A tyrosine on one of the target's strands lay in the middle of the site, with four residues of the starting nanobody gathered around it. The target was a GIY-YIG domain-containing protein from Bacteroidota, and a script edited the nanobody one position at a time, always working from the best design so far, the incumbent. All structures and binding outcomes here were computed, and none was measured.

The target sequence: MAFCIYIILSLKDNSFYKGFTENPNSRIIAHNNGESKFTSSKTPWYFVYLEEMPSKREALIRERGLKKYSHLQINQLINSPKNELLKIDSRKGSEKI

The starting nanobody, numbered sequentially rather than by an antibody scheme: EVQLVESGGGLVQPGGSLTLSCAASGFTITSYIMAWYRQAPGKKRELVAGIDILGNKQYMDSVKGRFTISRDNAKNSVYLQMNSLRAEDTAVYYCARLVFDKRKPGLVKHWGQGTLVTVSS

Folding the sequences together gives this model.
């Protein structure tokens, strides 16, 4: 099972929250159902960054580092090749006529 | 070229239903957060519903249980099913693609032209 580091965006106030999980789909549902005290007042939340980590230890180290990033640094990270959410797109040559 | 074309708006009585459609071209809708916003006269544009890249859906409180966002990936289209419509739902509804630009802090929203929904008896 892969651990994922993630960043979610509040569309209520455009703030970011950083965390890690083994199950991104269930984690975002929990956040948006108000099951975390740190995020319940700022629903709705949406994923903006996802990165698979080789271990829980590496995920914890990464999360701690990400909590120090500025908003500009987060925007740059979201647009970087490390963002596994954004790797899917324009390489879909199979979408030919 | 990125295009979003909304359709399905119209005049409807309170309690009625409408389905809004957003046909997207120039990008794949599953690669972005897609959302519906609305703007009533004299009001700020507000988020109604969104669907993220992983397919998770969220709604503003006043429409929860009445509105449903969905997407059809084969048609590259996003929908908003609107049931139990009320007068306060009267607005221009916009489809949006949400993008983070590495050169600009914050979220960039790419809008369609909008479709008018009027709820009136």
């Amino acid at each position: 099972m892969a651990f994922c580091i993630y960043i979610i965006l509040s569309l209520k106030d455009n703030s970011f929250y950083k965390g890690f999980t083994e199950n991104p789909n269930s984690r975002i549902i929990a956040h948006n159902n108000g099951e975390s005290k740190f995020t319940s007042s700022k629903t709705p939340w949406y994923f903006v960054y996802l990165e698979e980590m080789p271990s829980k230890r590496e995920a914890l180290i990464r999360e701690r580092g990400l909590k120090k990033y500025s908003h500009l640094q987060i925007n740059q990270l979201i647009n970087s090749p490390k963002n596994e959410l954004l790797k899917i797109d324009s390489r879909k040559g199979s979408e030919k006529i | 070229e990125v295009q979003l074309v909304e359709s399905g708006g119209g005049l409807v009585q309170p309690g009625g239903s409408l389905t809004l459609s957003c046909a997207a071209s120039g990008f794949t809708i599953t690669s972005y957060i897609m959302a519906w916003y609305r703007q009533a006269p004299g009001k700020k544009r507000e988020l109604v519903a969104g669907i993220d890249i992983l397919g998770n859906k969220q709604y503003m409180d006043s429409v929860k249980g009445r509105f449903t966002i969905s997407r059809d990936n084969a048609k590259n289209s996003v929908y908003l099913q609107m049931n139990s419509l009320r007068a306060e739902d009267t607005a221009v509804y916009y489809c949006a693609r949400l993008v983070f630009d590495k050169r600009k802090p914050g979220l960039v929203k790419h809008w369609g032209q909008g479709t008018l929904v009027t709820v009136s008896s």

In the starting model, that tyrosine, Y46, met the binder's I33 from CDR1 and its G50, D52 and Q58 from CDR2. Nearby, binder I53 and L54 rested against target L85. CDR3 covered a second patch, where F100 nestled among the target's L9, F16, V48, N75 and I78, and the loop's backbone made hydrogen bonds to N75 and N79 on a target helix.

The first candidate carried K102P in CDR3 and was predicted to bind far better. The lysine had leaned on target N79. Proline kept that contact, added packing against target Q76 and made a backbone hydrogen bond to it, while binder N56 gained a hydrogen bond to the backbone of target W45. Removing a long, positively charged side chain may have let the loop settle closer to the helix. This candidate became the incumbent.

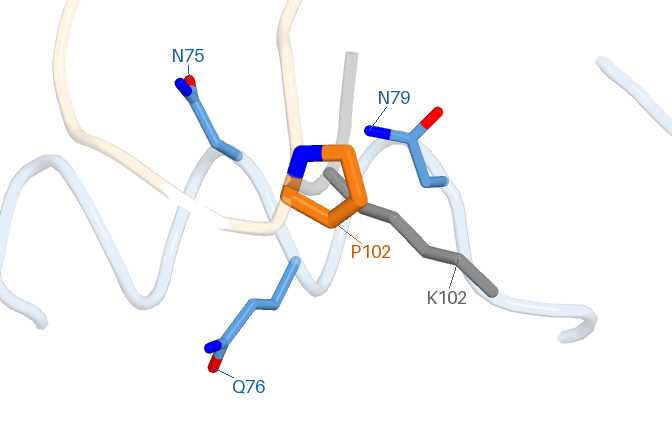
K102P beside target N75, Q76 and N79, with the old side chain in gray, the new one in orange and the target's residues in blue. Only one of the repeated predictions is pictured each time, with dashes for its possible hydrogen bonds; the text follows the consensus of the predictions, so the two can differ.

In CDR1, I33V was expected to reduce affinity sharply. Isoleucine had lain against target Y46, and with valine the nanobody could not be placed confidently on the target. Both side chains are branched and hydrophobic, but valine is one carbon smaller, so the extra reach toward the tyrosine ring probably mattered. I33 stayed.

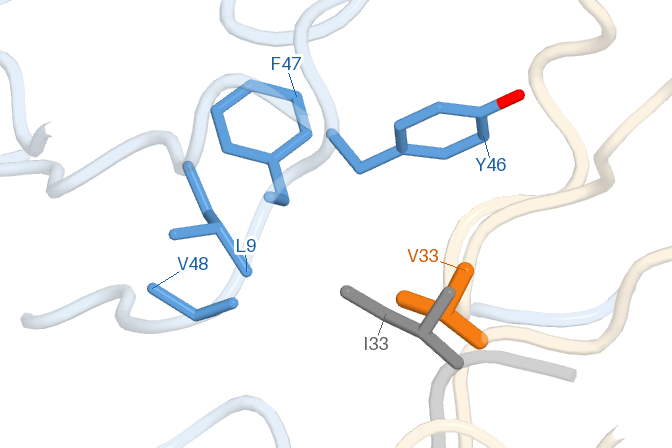
I33V with target L9, Y46, F47 and V48.

With P105F in CDR3, predicted binding was greatly reduced. The proline had sat against target H71 and L72, whereas the phenylalanine version gave no reliable complex. Proline both restricts the backbone and offers a compact nonpolar surface. An aromatic replacement gives up the restraint and needs much more room, and either difference could have unsettled the loop.

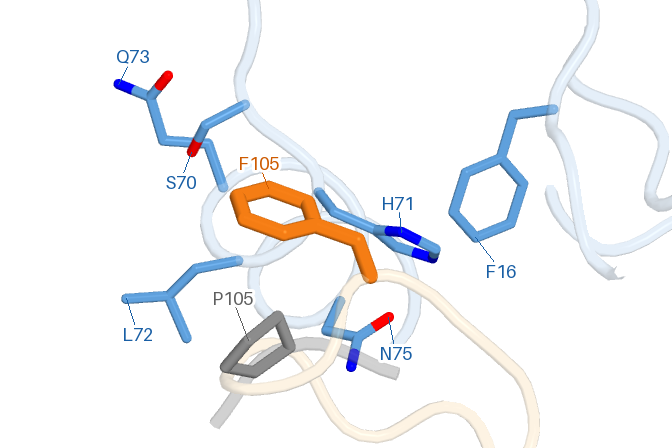
P105F, laid onto the earlier design's pose, near target H71, L72 and N75.

P102L made a candidate that was expected to be a much weaker binder. The incumbent's proline touched target Q76 and N79 and hydrogen-bonded to Q76 through its backbone, but leucine left the binding mode unresolved. Those two target residues carry polar amides, which may be poor company for a larger, branched hydrocarbon.

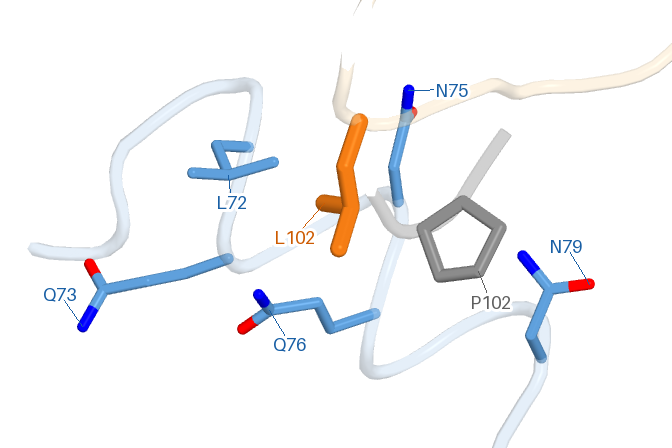
P102L, superimposed on the earlier design's pose, alongside target N75, Q76 and N79.

Glutamate at the same position, P102E, left predicted binding essentially unchanged. It reproduced the backbone hydrogen bond to target Q76 and the packing against Q76 and N79, and binder T30 picked up a hydrogen bond to target D89. Proline's ring was evidently not the only way to obtain this arrangement, since a flexible acidic residue served too. With no clear gain, the incumbent kept P102.

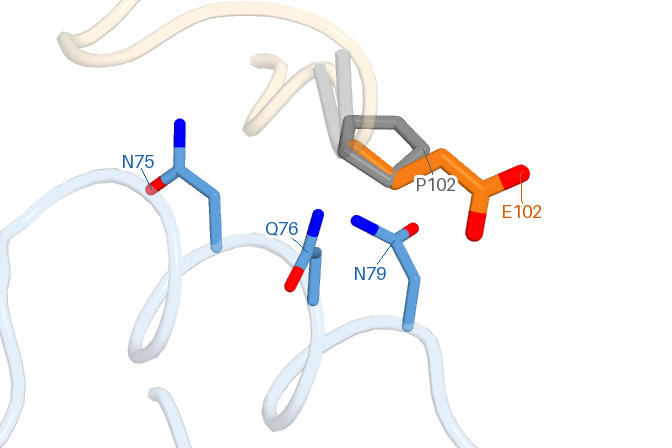
P102E next to target N75, Q76 and N79.

The P102S candidate was predicted to bind about as well as the incumbent. Serine gave up the packing against target Q76 and N79 but retained the backbone hydrogen bond to Q76. That bond was shared by proline, glutamate and serine and absent with the original lysine, which suggested that the position of the main chain counted for more than side-chain packing. Proline remained in place.

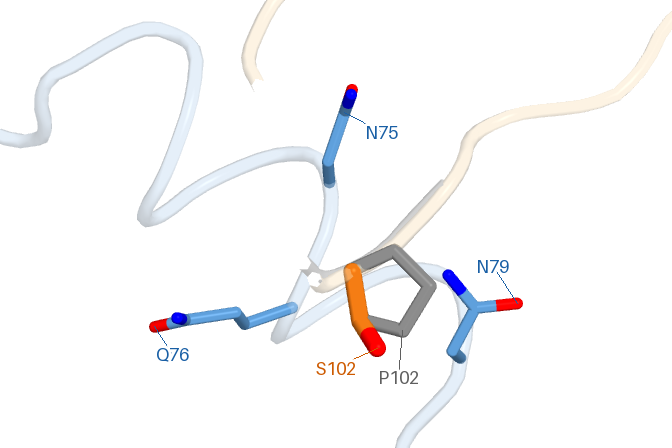
P102S and the target's N75, Q76 and N79.

Histidine came next, and P102H reduced predicted binding by a wide margin. No dependable arrangement emerged to replace proline's contacts with target Q76 and N79. Size alone could not explain this, given that glutamate had been tolerated. One reading was that the position accepted small or acidic residues and disfavored larger ones lacking a negative charge: lysine, leucine and histidine.

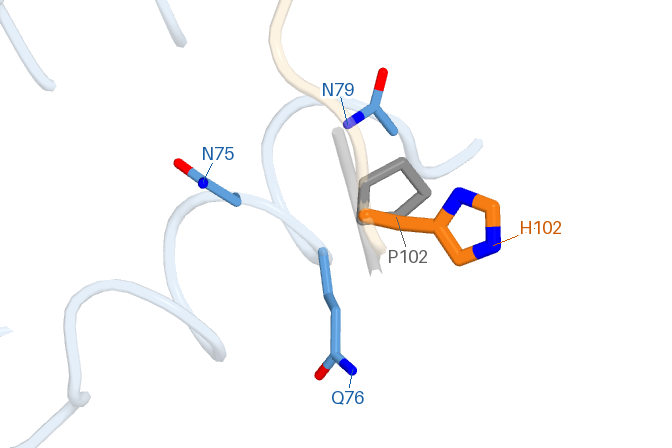
P102H shown with target N75, Q76 and N79.

Three residues along the loop, P105K was predicted to bind far worse. Where proline had fitted against target H71 and L72, lysine only grazed N75. An aromatic residue and a flexible, charged one had now both fallen short here, pointing to a need for proline's compact shape, its hold on the backbone, or both.

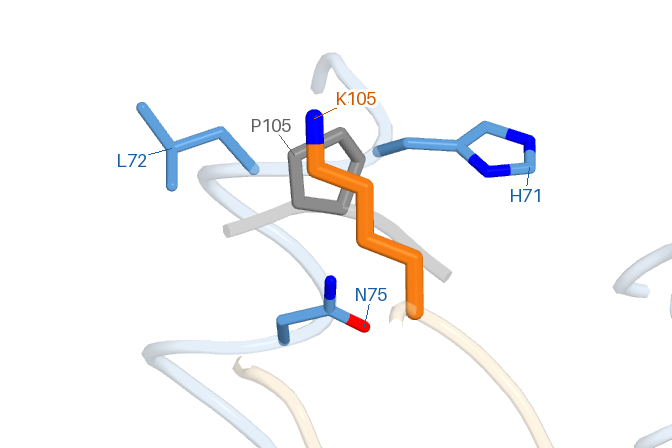
P105K beside target H71, L72 and N75.

The CDR2 edit D52S was expected to reduce affinity substantially. In the incumbent, aspartate pressed against target Y46 and hydrogen-bonded to the backbone of F47; with serine, the prediction did not settle on a trustworthy complex. Serine can form hydrogen bonds too, but it is shorter and uncharged, and it may have been unable to reach the strand as the carboxylate did.

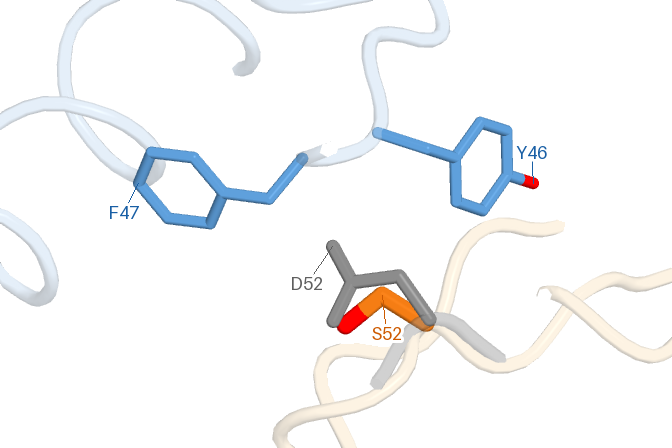
D52S, placed on the earlier design's pose, with target Y46 and F47.

Predicted binding fell steeply with L107P in CDR3. Leucine had only brushed target L9, L11 and N14, and proline actually made firmer contact with L9 and N14. Elsewhere in the loop, however, P102 lost its hydrogen bond to target Q76 and its packing with N79, and P105 came away from target H71. The new backbone restraint seemed to have pulled CDR3 out of register with the helix, at a cost well beyond the local gain.

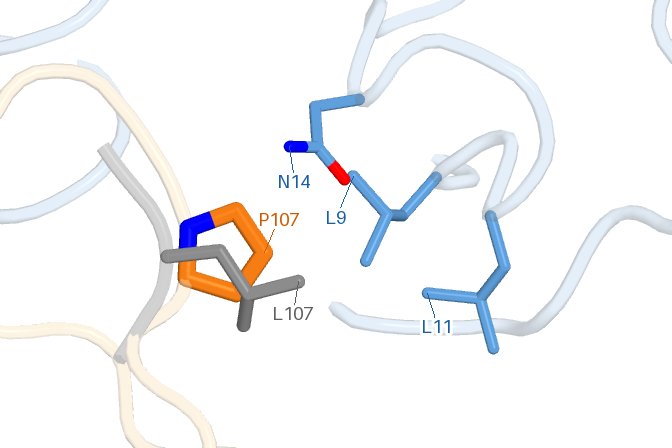
L107P near target L9, L11 and N14.

Q58H, in CDR2, gave what was expected to be a far weaker binder. Glutamine had stretched along target N32, P44 and Y46, with a backbone hydrogen bond to Y46. The histidine candidate had no convincing placement. A rigid ring may have been unable to follow the surface as the slender, flexible glutamine did.

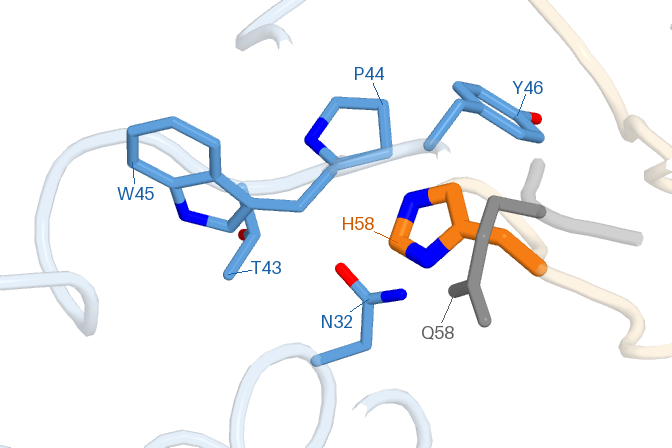
Q58H among target N32, P44, W45 and Y46.

Adding a side chain at the start of CDR2 with G50Q greatly reduced predicted binding. Glycine had made a backbone hydrogen bond to target Y46, and the glutamine version could not be docked with any certainty. Because glycine has only a hydrogen where other residues have a side chain, it plausibly left the space that the tyrosine needed to approach.

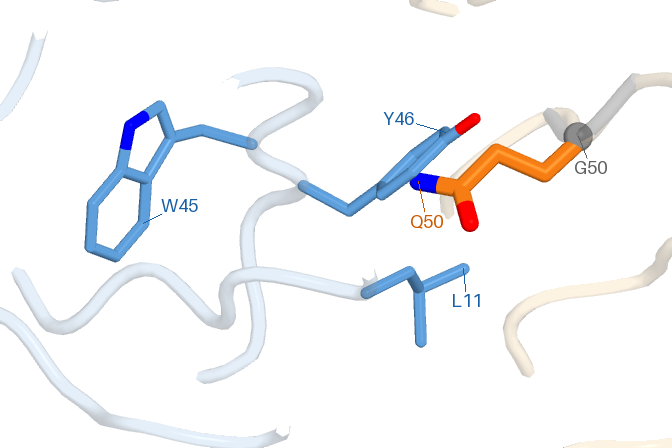
G50Q, overlaid on the earlier design's pose, with target L11, W45 and Y46.

I53P, also in CDR2, was expected to enhance affinity. Proline lay against target L85 just as isoleucine had, and the new contact appeared in the framework, where binder N73 met target S90. The local contacts did not explain the gain, though proline might have steadied CDR2 in a shape that helped the neighboring framework engage. This candidate became the incumbent, carrying both K102P and I53P.

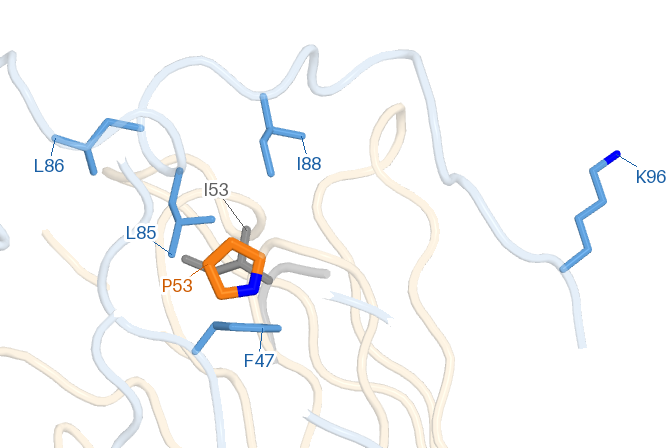
I53P with target F47, L85, L86 and I88.

On that background, Q58N was predicted to bind worse. Asparagine preserved the contacts with target N32, P44 and Y46 and even added a hydrogen bond to N32. Meanwhile, binder N73 lost a hydrogen bond to the backbone of target S90. An amide one carbon shorter may have shifted the whole nanobody a little to maintain its local contacts. Glutamine was retained.

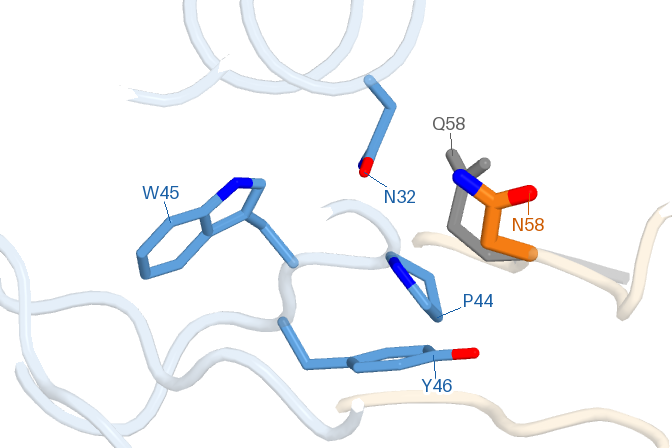
Q58N against target N32, P44, W45 and Y46.

Swapping one positive residue for another with K109R, at the end of CDR3, made no appreciable difference to predicted binding. Lysine had no consistent contact with the target, and arginine merely skimmed its L11 and N14. Such a glancing touch at the rim apparently added little, and the edit was not kept.

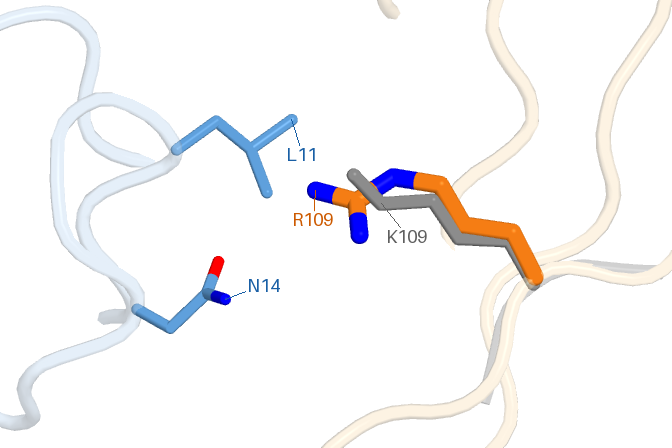
K109R near target L11 and N14.

The charge reversal K104E in CDR3 left predicted affinity about where it was. Both residues made the same hydrogen bond to target N75 through their backbone. Since that interaction did not use the side chain, it made sense that either charge could be accommodated. The incumbent stood.

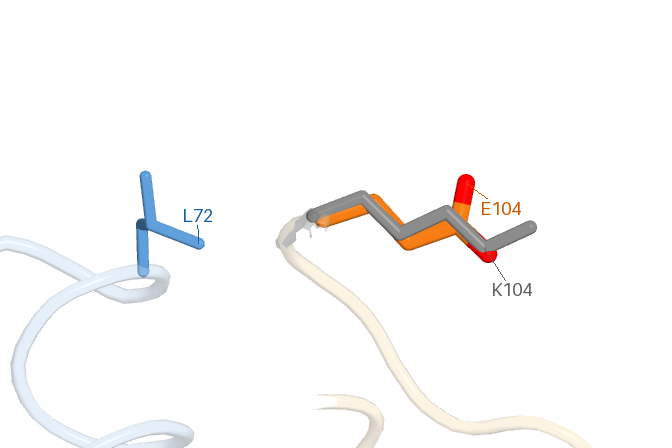
K104E shown with target L72.

With G50H, the nanobody was expected to be a much weaker binder. In place of a complex with glycine's backbone bonded to target Y46, the prediction offered only an uncertain fit. Histidine differs from glutamine in shape and chemistry, so their similar outcomes suggested simple crowding.

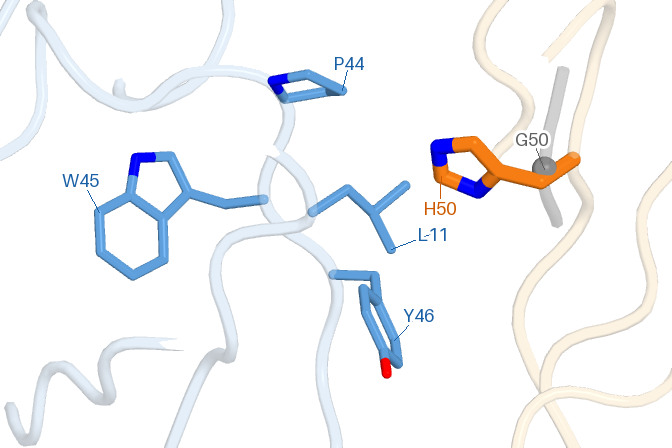
G50H beside target L11, P44, W45 and Y46.

G50W put tryptophan at that position, and predicted binding was severely reduced. Again no credible complex formed to preserve the glycine's hydrogen bond to target Y46. Aromatic rings can stack favorably with tyrosine, but only when there is room. All three replacements were consistent with a tight space here, although a side chain as small as alanine's was not tried.

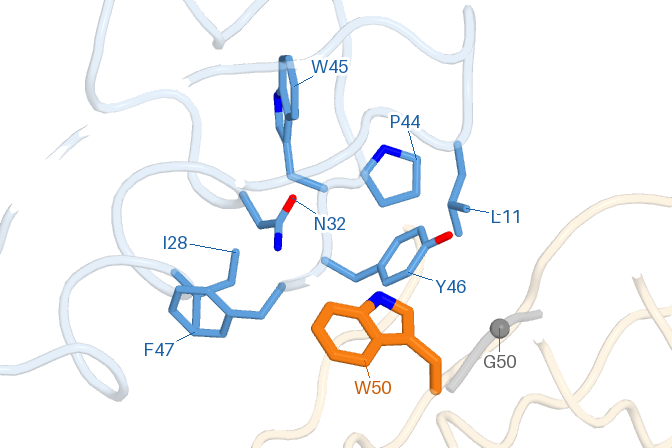
G50W, laid onto the earlier design's pose, among target L11, P44, W45, Y46 and F47.

The best design overall combined K102P and I53P, and it was predicted to bind far better than the starting nanobody, with a confidently modelled interface.

Its sequence: EVQLVESGGGLVQPGGSLTLSCAASGFTITSYIMAWYRQAPGKKRELVAGIDPLGNKQYMDSVKGRFTISRDNAKNSVYLQMNSLRAEDTAVYYCARLVFDPRKPGLVKHWGQGTLVTVSS

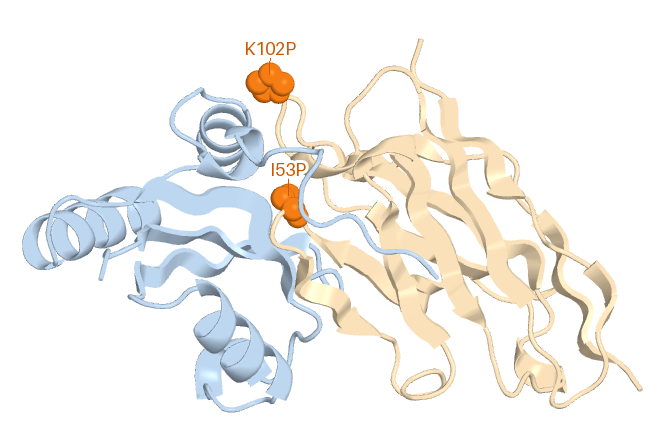
The whole final complex, with the target in pale blue, the binder in pale orange and the side chains changed by I53P and K102P as orange spheres.

The predictions favored a close fit around target Y46. On the binder, that meant glycine at 50, isoleucine rather than valine at 33, an aspartate at 52 able to reach the backbone of target F47, and glutamine at 58. Proline was preferred to isoleucine at 53, next to L54 and its hydrophobic contacts with target F47, L50, L85 and I88. The final model also engaged the target's tail, through a salt bridge from binder K57 to target E95 and framework contacts with target S90, E95 and I97, though no edit tested these directly.

In CDR3, the favored designs held F100, itself never varied, in its largely hydrophobic pocket and kept the loop's backbone hydrogen-bonded to target N75, Q76 and N79. Binder position 105 did best with proline, 102 accepted proline, serine or glutamate, and 104 and 109 each tolerated the one swap tried. The predictions argued against adding bulk at 50, shortening the side chains around target Y46, putting histidine at 58, using lysine, leucine or histidine at 102, and introducing proline at 107. They also showed that a new local contact could come with weaker predicted binding when another part of the interface slipped.